# Editing a minibinder against a DUF1566 domain-containing protein

The target was a DUF1566 domain-containing protein from Burkholderiales.

Target sequence: MSHADQAATAAPAASPSLKTIPATIGAPFEGGIYAGIARGQNGQPDEHLILLPGDEKLNWDAAVAFAAAAGGRLPTRREQSLLFANLKEEFKEAWYWSGEQHEVDTDYAWYQYFYDGSQDTLRKSVAGRARAVRSIAI

Starting binder sequence: MKEYGLNLEEIAKAILEEAADNDDEQELISNAFESFREVIAEENPEELTEDEIDDLEVEFIRIYRKLVREKLQ

This is the structural model for those sequences.
């Protein structure tokens, strides 16, 4: 008989955040800039999105590694839409890599053009721009 | 303002004309990044910083995407 009885009283859930959420999008928060709430998909909870410091021009594989080294990841396309709406001023008006690969042709990955918010794919060998994000449970 | 004697629209039209047989938008746009860098190297080899070239590239790609979409649509 294990001593896991106490742990069994509550299934692990996403840890709720007890942090004080900034009242203002764009405020410093958790080592970055608060971008707002990113809506969850497929039954996943909504999360607070943080834009991390650093902005580099890199091919896609290097961009993925850069974001991981910054303690985060590349944003999803949905998160890039949120970043365009909420924190456009933190980006150059250029193409920024997302973390999403083309569904069929893995030589290509998705980006967002931060001039107009449009999204499309480019060959991963292209040096695009990269900024990392991180999520925090609500 | 960084002009440098470049006409980005004329450059974009020339690059698109050289790729006339290609009708894959993503391939055309992806290839254009390298093509633009080659043109810049030939026409203004010594006067631009990397940041200035990056700014021109962004504007060039915006123009080029518009031309490609007009051609393919």
């Amino acid at each position: 008989m294990s001593h896991a009885d106490q742990a069994a009283t509550a299934a692990p859930a996403a840890s709720p955040s007890l942090k004080t959420i900034p009242a203002t999008i764009g405020a410093p928060f958790e080592g970055g800039i608060y971008a707002g709430i990113a809506r969850g998909q497929n039954g996943q909870p909504d999360e607070h999105l943080i834009l991390l410091p650093g902005d580099e021009k890199l091919n896609w594989d290097a961009a993925v590694a850069f974001a991981a080294a910054a303690g985060g990841r590349l944003p999803t396309r949905r998160e890039q839409s949120l970043l365009f709406a909420n924190l456009k001023e933190e980006f150059k008006e250029a193409w920024y890599w997302s973390g999403e690969q083309h569904e069929v042709d893995t030589d290509y990955a998705w980006y967002q053009y931060f001039y107009d918010g449009s999204q499309d794919t480019l060959r991963k060998s292209v040096a695009g721009r990269a900024r990392a994000v991180r999520s925090i449970a609500i | 303002m960084k002009e440098y004697g470049l006409n980005l629209e004329e450059i974009a039209k020339a690059i698109l004309e050289e790729a006339a047989d290609n009708d894959d938008e993503q391939e055309l746009i992806s290839n254009a990044f390298e093509s633009f860098r080659e043109v810049i190297a030939e026409e203004n080899p010594e006067e631009l910083t990397e940041d200035e070239i990056d700014d021109l590239e962004v504007e060039f790609i915006r123009i080029y995407r518009k031309l490609v979409r007009e051609k393919l649509q």

All complexes were modelled, and all binding outcomes were predicted from them rather than measured.

## Trial 1

The binder received leucine in place of both Val58 and Ile61, on helix 3. The predicted outcome was a decline in binding. Both original residues had rested against target Trp95, and Val58 also against Ala94. The leucines instead met target Tyr113, with Leu58 reaching Tyr115 too. Leaving the broad tryptophan ring may have cost more than the tyrosines repaid. The starting design remained the incumbent.

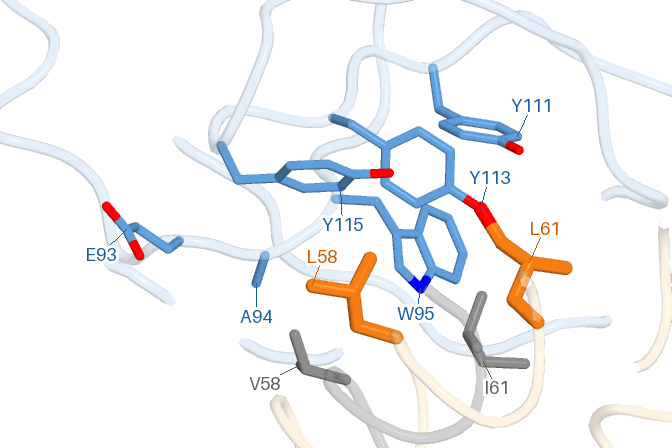
Leucine in place of binder Val58 and Ile61 near target Trp95, Tyr113 and Tyr115, with old side chains gray, new ones orange and target residues blue. Dashes in these pictures mark polar contacts in a single prediction; the discussion ignores those that don't recur across predictions.

## Trial 2

With aspartate in place of binder Pro45, predicted binding deteriorated sharply. This loop proline had no lasting contact with the target, and the variant could not be placed reliably, so contacts offered no explanation. Proline restricts the backbone and may have helped position the neighbouring helices.

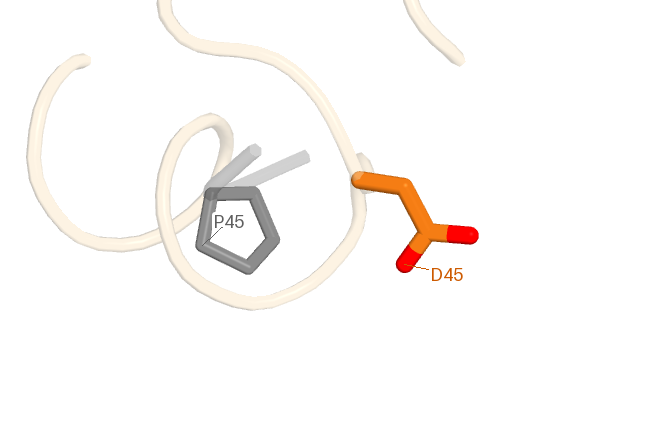
Aspartate in place of binder Pro45, overlaid on the incumbent's pose, with no target residue close enough to draw.

## Trial 3

With tryptophan in place of binder Ser30 and tyrosine in place of Arg65, the modelled interface became far weaker. Ser30, on helix 2, had nestled against target Arg123 and hydrogen-bonded to its backbone, while Arg65, on helix 3, had bonded to target Ser118. No dependable binding position emerged. Tryptophan may have been too bulky, though either edit could have been responsible.

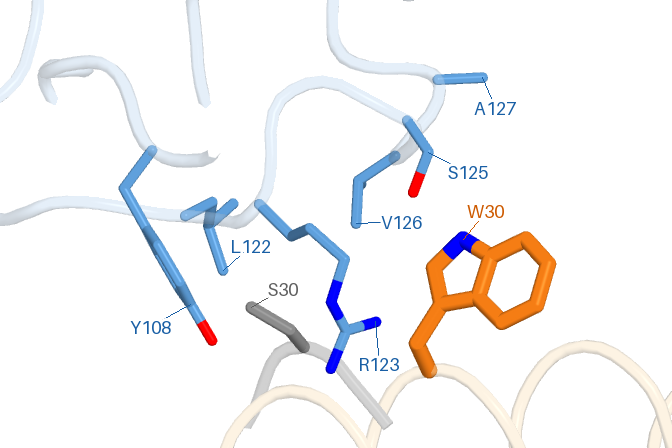
Tryptophan in place of binder Ser30, overlaid on the incumbent's pose near target Tyr108, Leu122, Arg123 and Val126.

## Trial 4

Glutamine in place of binder Glu27 and Arg62, with alanine in place of Arg69, was a heavy loser for predicted binding. Gln62 still leaned on target Tyr115, but Glu27's glancing contacts with target Tyr108 and Arg123 disappeared, as did Arg69's with target Asp120. The binder shifted, separating its Gln26 from target Asp120 and its Ile29 from target Leu122. New salt bridges elsewhere apparently did not compensate.

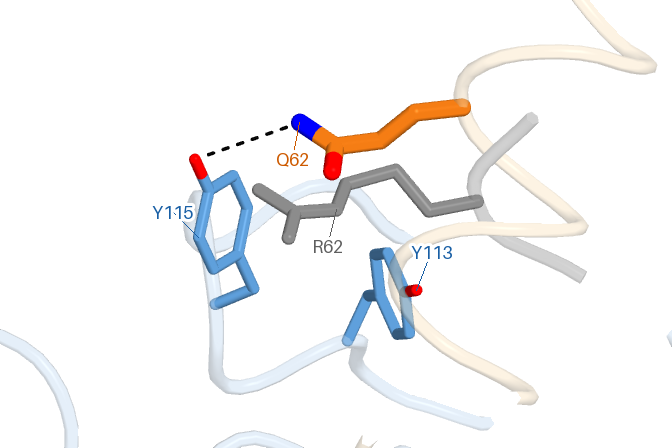
Glutamine in place of binder Arg62, beside target Tyr113 and Tyr115.

## Trial 5

The binder received tyrosine in place of Phe33, phenylalanine in place of Asp54 and valine in place of Ile61. Predicted binding declined. Val61 stayed against target Trp95, but Tyr33 lacked the old contact with target Leu122. Phe54 covered more surface yet gave up aspartate's salt bridge to target Lys57, and binder Glu57 lost its own as the pose moved. That lysine may have needed acidic partners more than nonpolar cover.

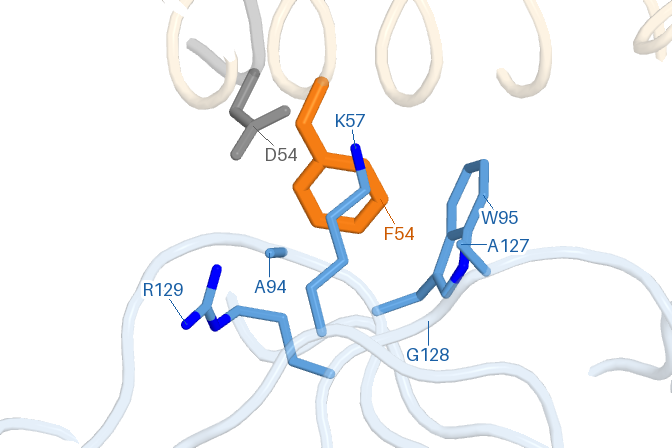
Phenylalanine in place of binder Asp54, among target Lys57, Ala94, Trp95 and Arg129.

## Trial 6

For the variant with aspartate in place of binder Ser30 and glutamine in place of Glu57, computed binding deteriorated greatly. Its placement on the target was uncertain. One edit put a charge where serine had bonded to the backbone of target Arg123, and the other neutralized a partner of target Lys57. Either could have unsettled the complex.

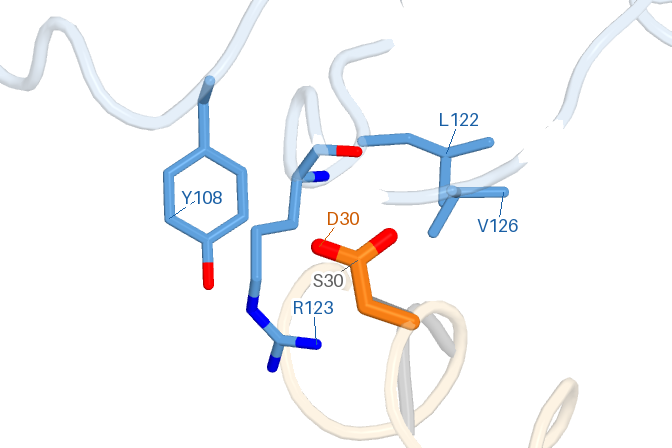
Aspartate in place of binder Ser30, overlaid on the incumbent's pose near target Leu122, Arg123 and Val126.

## Trial 7

With tryptophan in place of both binder Ile29 and Ser30, the predicted interface became much weaker. These helix 2 neighbours had fitted against target Leu122 and Arg123, respectively. The variant yielded no trustworthy arrangement, perhaps because two large rings kept the helix from approaching that strand.

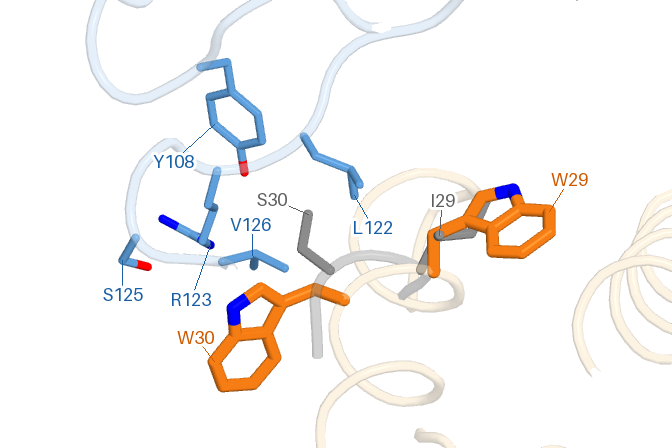
Tryptophan in place of binder Ile29 and Ser30, near target Tyr108, Leu122 and Arg123.

## Trial 8

Aspartate in place of binder Asn31, with glutamine in place of Arg37, was about neutral for predicted binding. Asp31 turned a hydrogen bond with target Arg123 into a salt bridge. Gln37 removed a positive charge near target Lys57 and bonded to the backbone of target Ala127. However, binder Ile29 and Ile61 drew away from target Leu122 and Trp95, possibly cancelling those gains. Neither edit was kept.

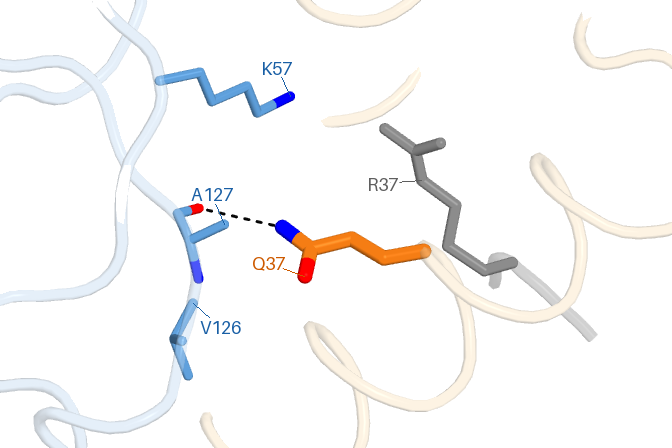
Glutamine in place of binder Arg37, near target Lys57, Val126 and Ala127.

## Trial 9

The binder received alanine in place of Ser30 and asparagine in place of Asp54. The computed outcome was a steep decline, with no reliable bound position. Alanine lacked a hydroxyl to offer target Arg123, and asparagine could not form a salt bridge with target Lys57. Neither added appreciable bulk, which suggested that lost polar interactions mattered.

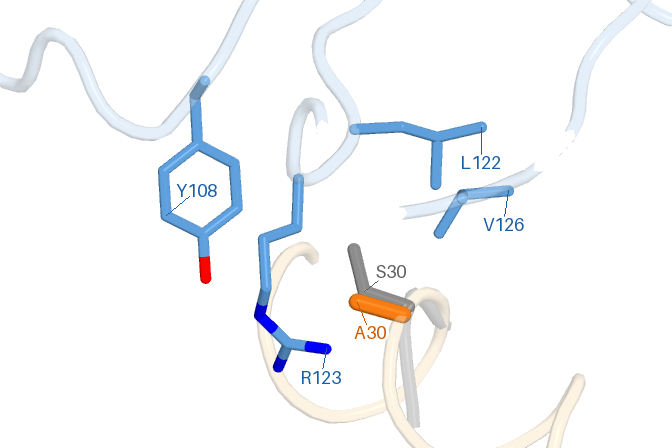
Alanine in place of binder Ser30, overlaid on the incumbent's pose near target Leu122, Arg123 and Val126.

## Trial 10

With methionine in place of binder Arg37, predicted binding deteriorated. The like charge near target Lys57 was gone, but methionine found no stable partner. The binder moved, its Gln26 losing target Asp120 and its Phe33 losing target Leu122. Removing the repulsion was apparently not enough, and the starting design remained the incumbent.

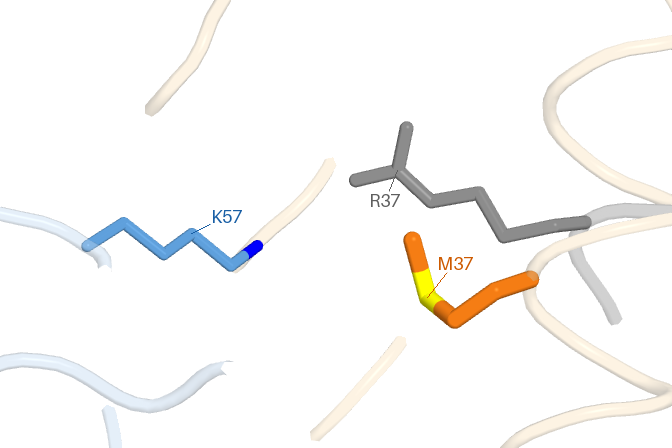
Methionine in place of binder Arg37, near target Lys57.

## Trial 11

With methionine in place of binder Gln26, glutamine in place of Arg37 and lysine in place of Asp55, the modelled interface became stronger. Met26 traded a hydrogen bond to target Asp120 for contact with target His102 and Tyr108, whose rings suit a flexible, nonpolar side chain. Gln37 again bonded to the backbone of target Ala127, while Lys55 only grazed target Glu93. Binder Glu34 and Glu50 gained salt bridges to target Arg123 and Arg129, respectively. No edit could be credited alone, and all three entered the new incumbent.

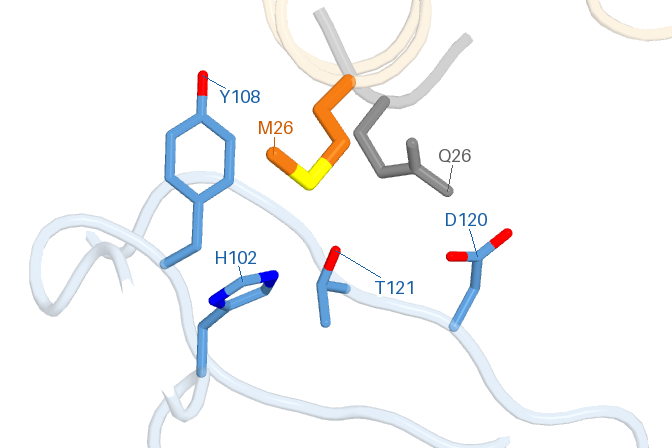
Methionine in place of binder Gln26, among target His102, Tyr108, Asp120 and Thr121.

## Trial 12

Glycine in place of binder Ser30, with lysine in place of Arg65, lost heavily to the incumbent in predicted binding. Lys65 preserved arginine's hydrogen bond to target Tyr111 and salt bridge to target Asp120. Gly30 only brushed the surface and lost the bond to target Arg123, which also lost its salt bridge with binder Glu34. Glycine, which tends to destabilize helices, seemed the likelier cause but was not tested alone.

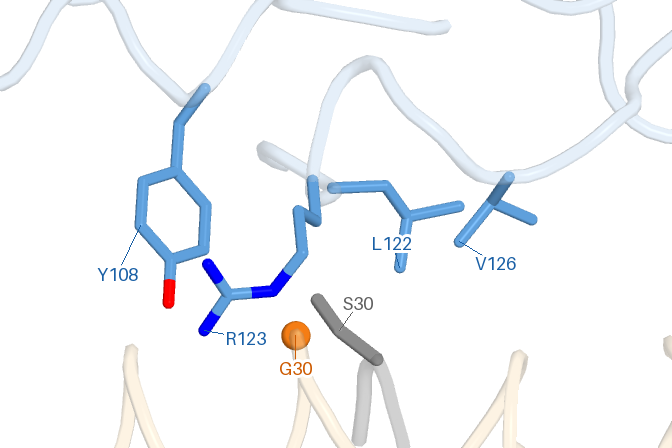
Glycine in place of binder Ser30, near target Tyr108, Leu122, Arg123 and Val126.

## Trial 13

The binder received glycine in place of Glu27, and predicted binding declined. Both residues merely skimmed target Tyr108 and Arg123, so contacts did not explain the result. Glycine's flexibility may have loosened helix 2.

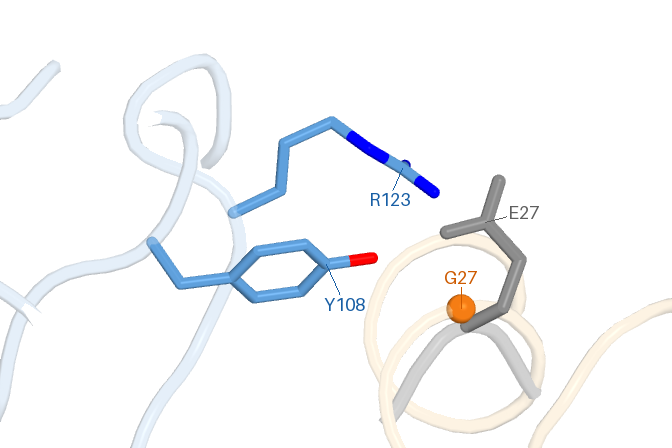
Glycine in place of binder Glu27, near target Tyr108 and Arg123.

## Trial 14

For the variant with isoleucine in place of binder Leu56 and leucine in place of Ile61, computed binding improved. Position 56 had no persistent target contact before or after. Ile61 had by now settled against target Tyr113, and Leu61 kept that contact while reaching target Leu122. Binder Lys55 gained a salt bridge to target Glu93, and binder Arg65 a bond to the backbone of target Thr121. Leucine's shape may have suited this nonpolar patch, although trial 1 suggested that any benefit depended on the surrounding residues. Both edits were carried forward.

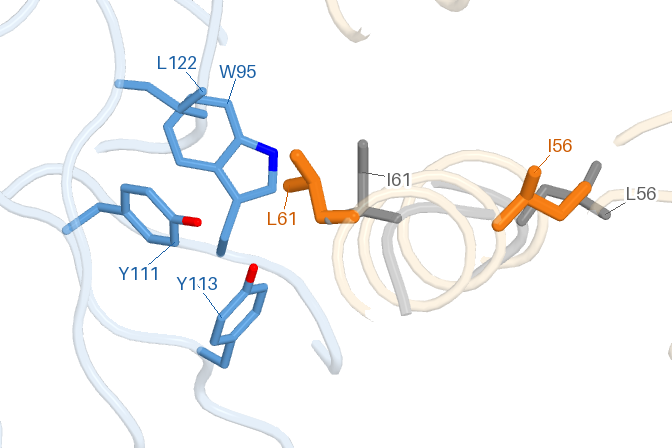
Leucine in place of binder Ile61 and isoleucine in place of Leu56, with target Trp95, Tyr111, Tyr113 and Leu122.

## Trial 15

With valine in place of binder Ile29, the predicted interface became neither clearly stronger nor weaker. Both side chains made only marginal contact with target Leu122, so trimming a carbon probably cost little. Binder Arg69 gained a salt bridge to target Asp120, but the incumbent stood.

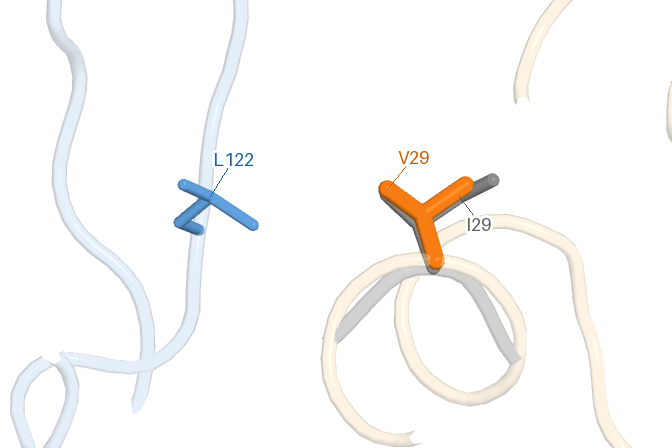
Valine in place of binder Ile29, beside target Leu122.

## Trial 16

Serine in place of binder Glu27, leucine in place of Ser30 and lysine in place of Arg65 together lost by a wide margin in predicted binding. No convincing complex emerged. Leucine's side chain could not hydrogen-bond to target Arg123, and lysine may not have sustained arginine's network with target Tyr111, Asp120 and Thr121. The effects could not be separated.

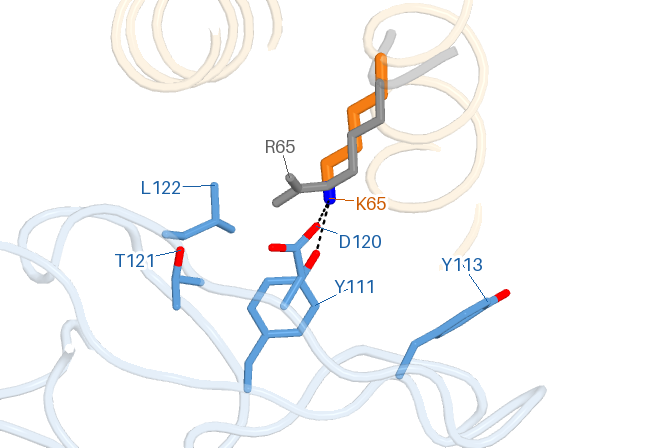
Lysine in place of binder Arg65, near target Tyr111, Tyr113, Asp120 and Thr121.

## Trial 17

The binder received valine in place of Glu57, on helix 3. The predicted outcome was a large decline. Glutamate had formed a salt bridge with target Lys57 and a hydrogen bond with target Trp95, and the short, nonpolar valine made neither. Binder Phe33 and Glu34 also lost contacts, suggesting that Glu57 helped seat both helices.

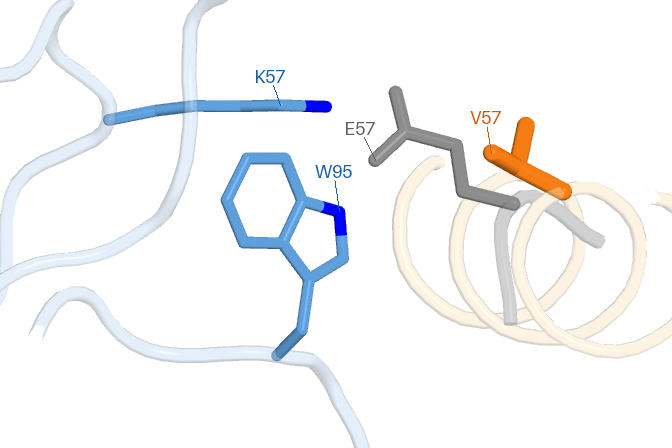
Valine in place of binder Glu57, near target Lys57 and Trp95.

## Trial 18

With glutamate in place of binder Ser35, predicted binding improved. Neither residue engaged the target consistently. Elsewhere, binder Ile29 regained target Leu122 and binder Glu50 met target Lys57, while binder Lys55 lost target Glu93. These mixed changes gave no clear explanation, though glutamate favors helices more than serine does and may have steadied helix 2. The edit was kept.

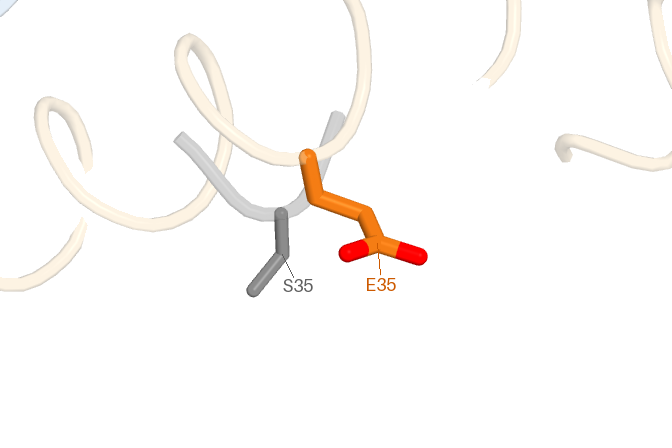
Glutamate in place of binder Ser35, with no target residue close enough to draw.

## The final design and what the target wanted

The best design came from trial 18 and was predicted to bind far better than the start. It carried Met26, Glu35, Gln37, Lys55, Ile56 and Leu61.

Final binder sequence: MKEYGLNLEEIAKAILEEAADNDDEMELISNAFEEFQEVIAEENPEELTEDEIDKIEVEFLRIYRKLVREKLQ

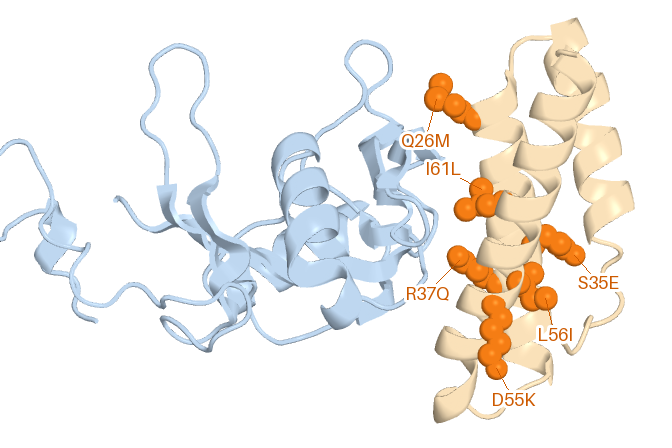
The final complex, with the target pale blue, the binder pale orange and side chains that differ from the start as orange spheres.

On binder helix 2, the predictions favored nonpolar side chains at 26, against target His102 and Tyr108, and at 33, against target Trp95, Leu122 and Val126. Alongside these, they favored a small hydroxyl-bearing residue at 30 and an acid at 34, both facing target Arg123, and a neutral hydrogen-bonding residue at 37 for the backbone of target Ala127.

On helix 3, they favored acids at 50, 51, 54 and especially 57, facing the basic patch of target Lys57 and Arg129. Aliphatic residues at 58 and 61 covered target Tyr113, while binder Arg65 finished paired with target Asp116 and Ser118.

The predictions disfavored removing the acidic partners of target Lys57, putting glycine in helix 2 and exchanging binder Pro45 for aspartate. Every variant lacking binder Ser30 was also predicted to bind far worse, although each carried at least one other edit.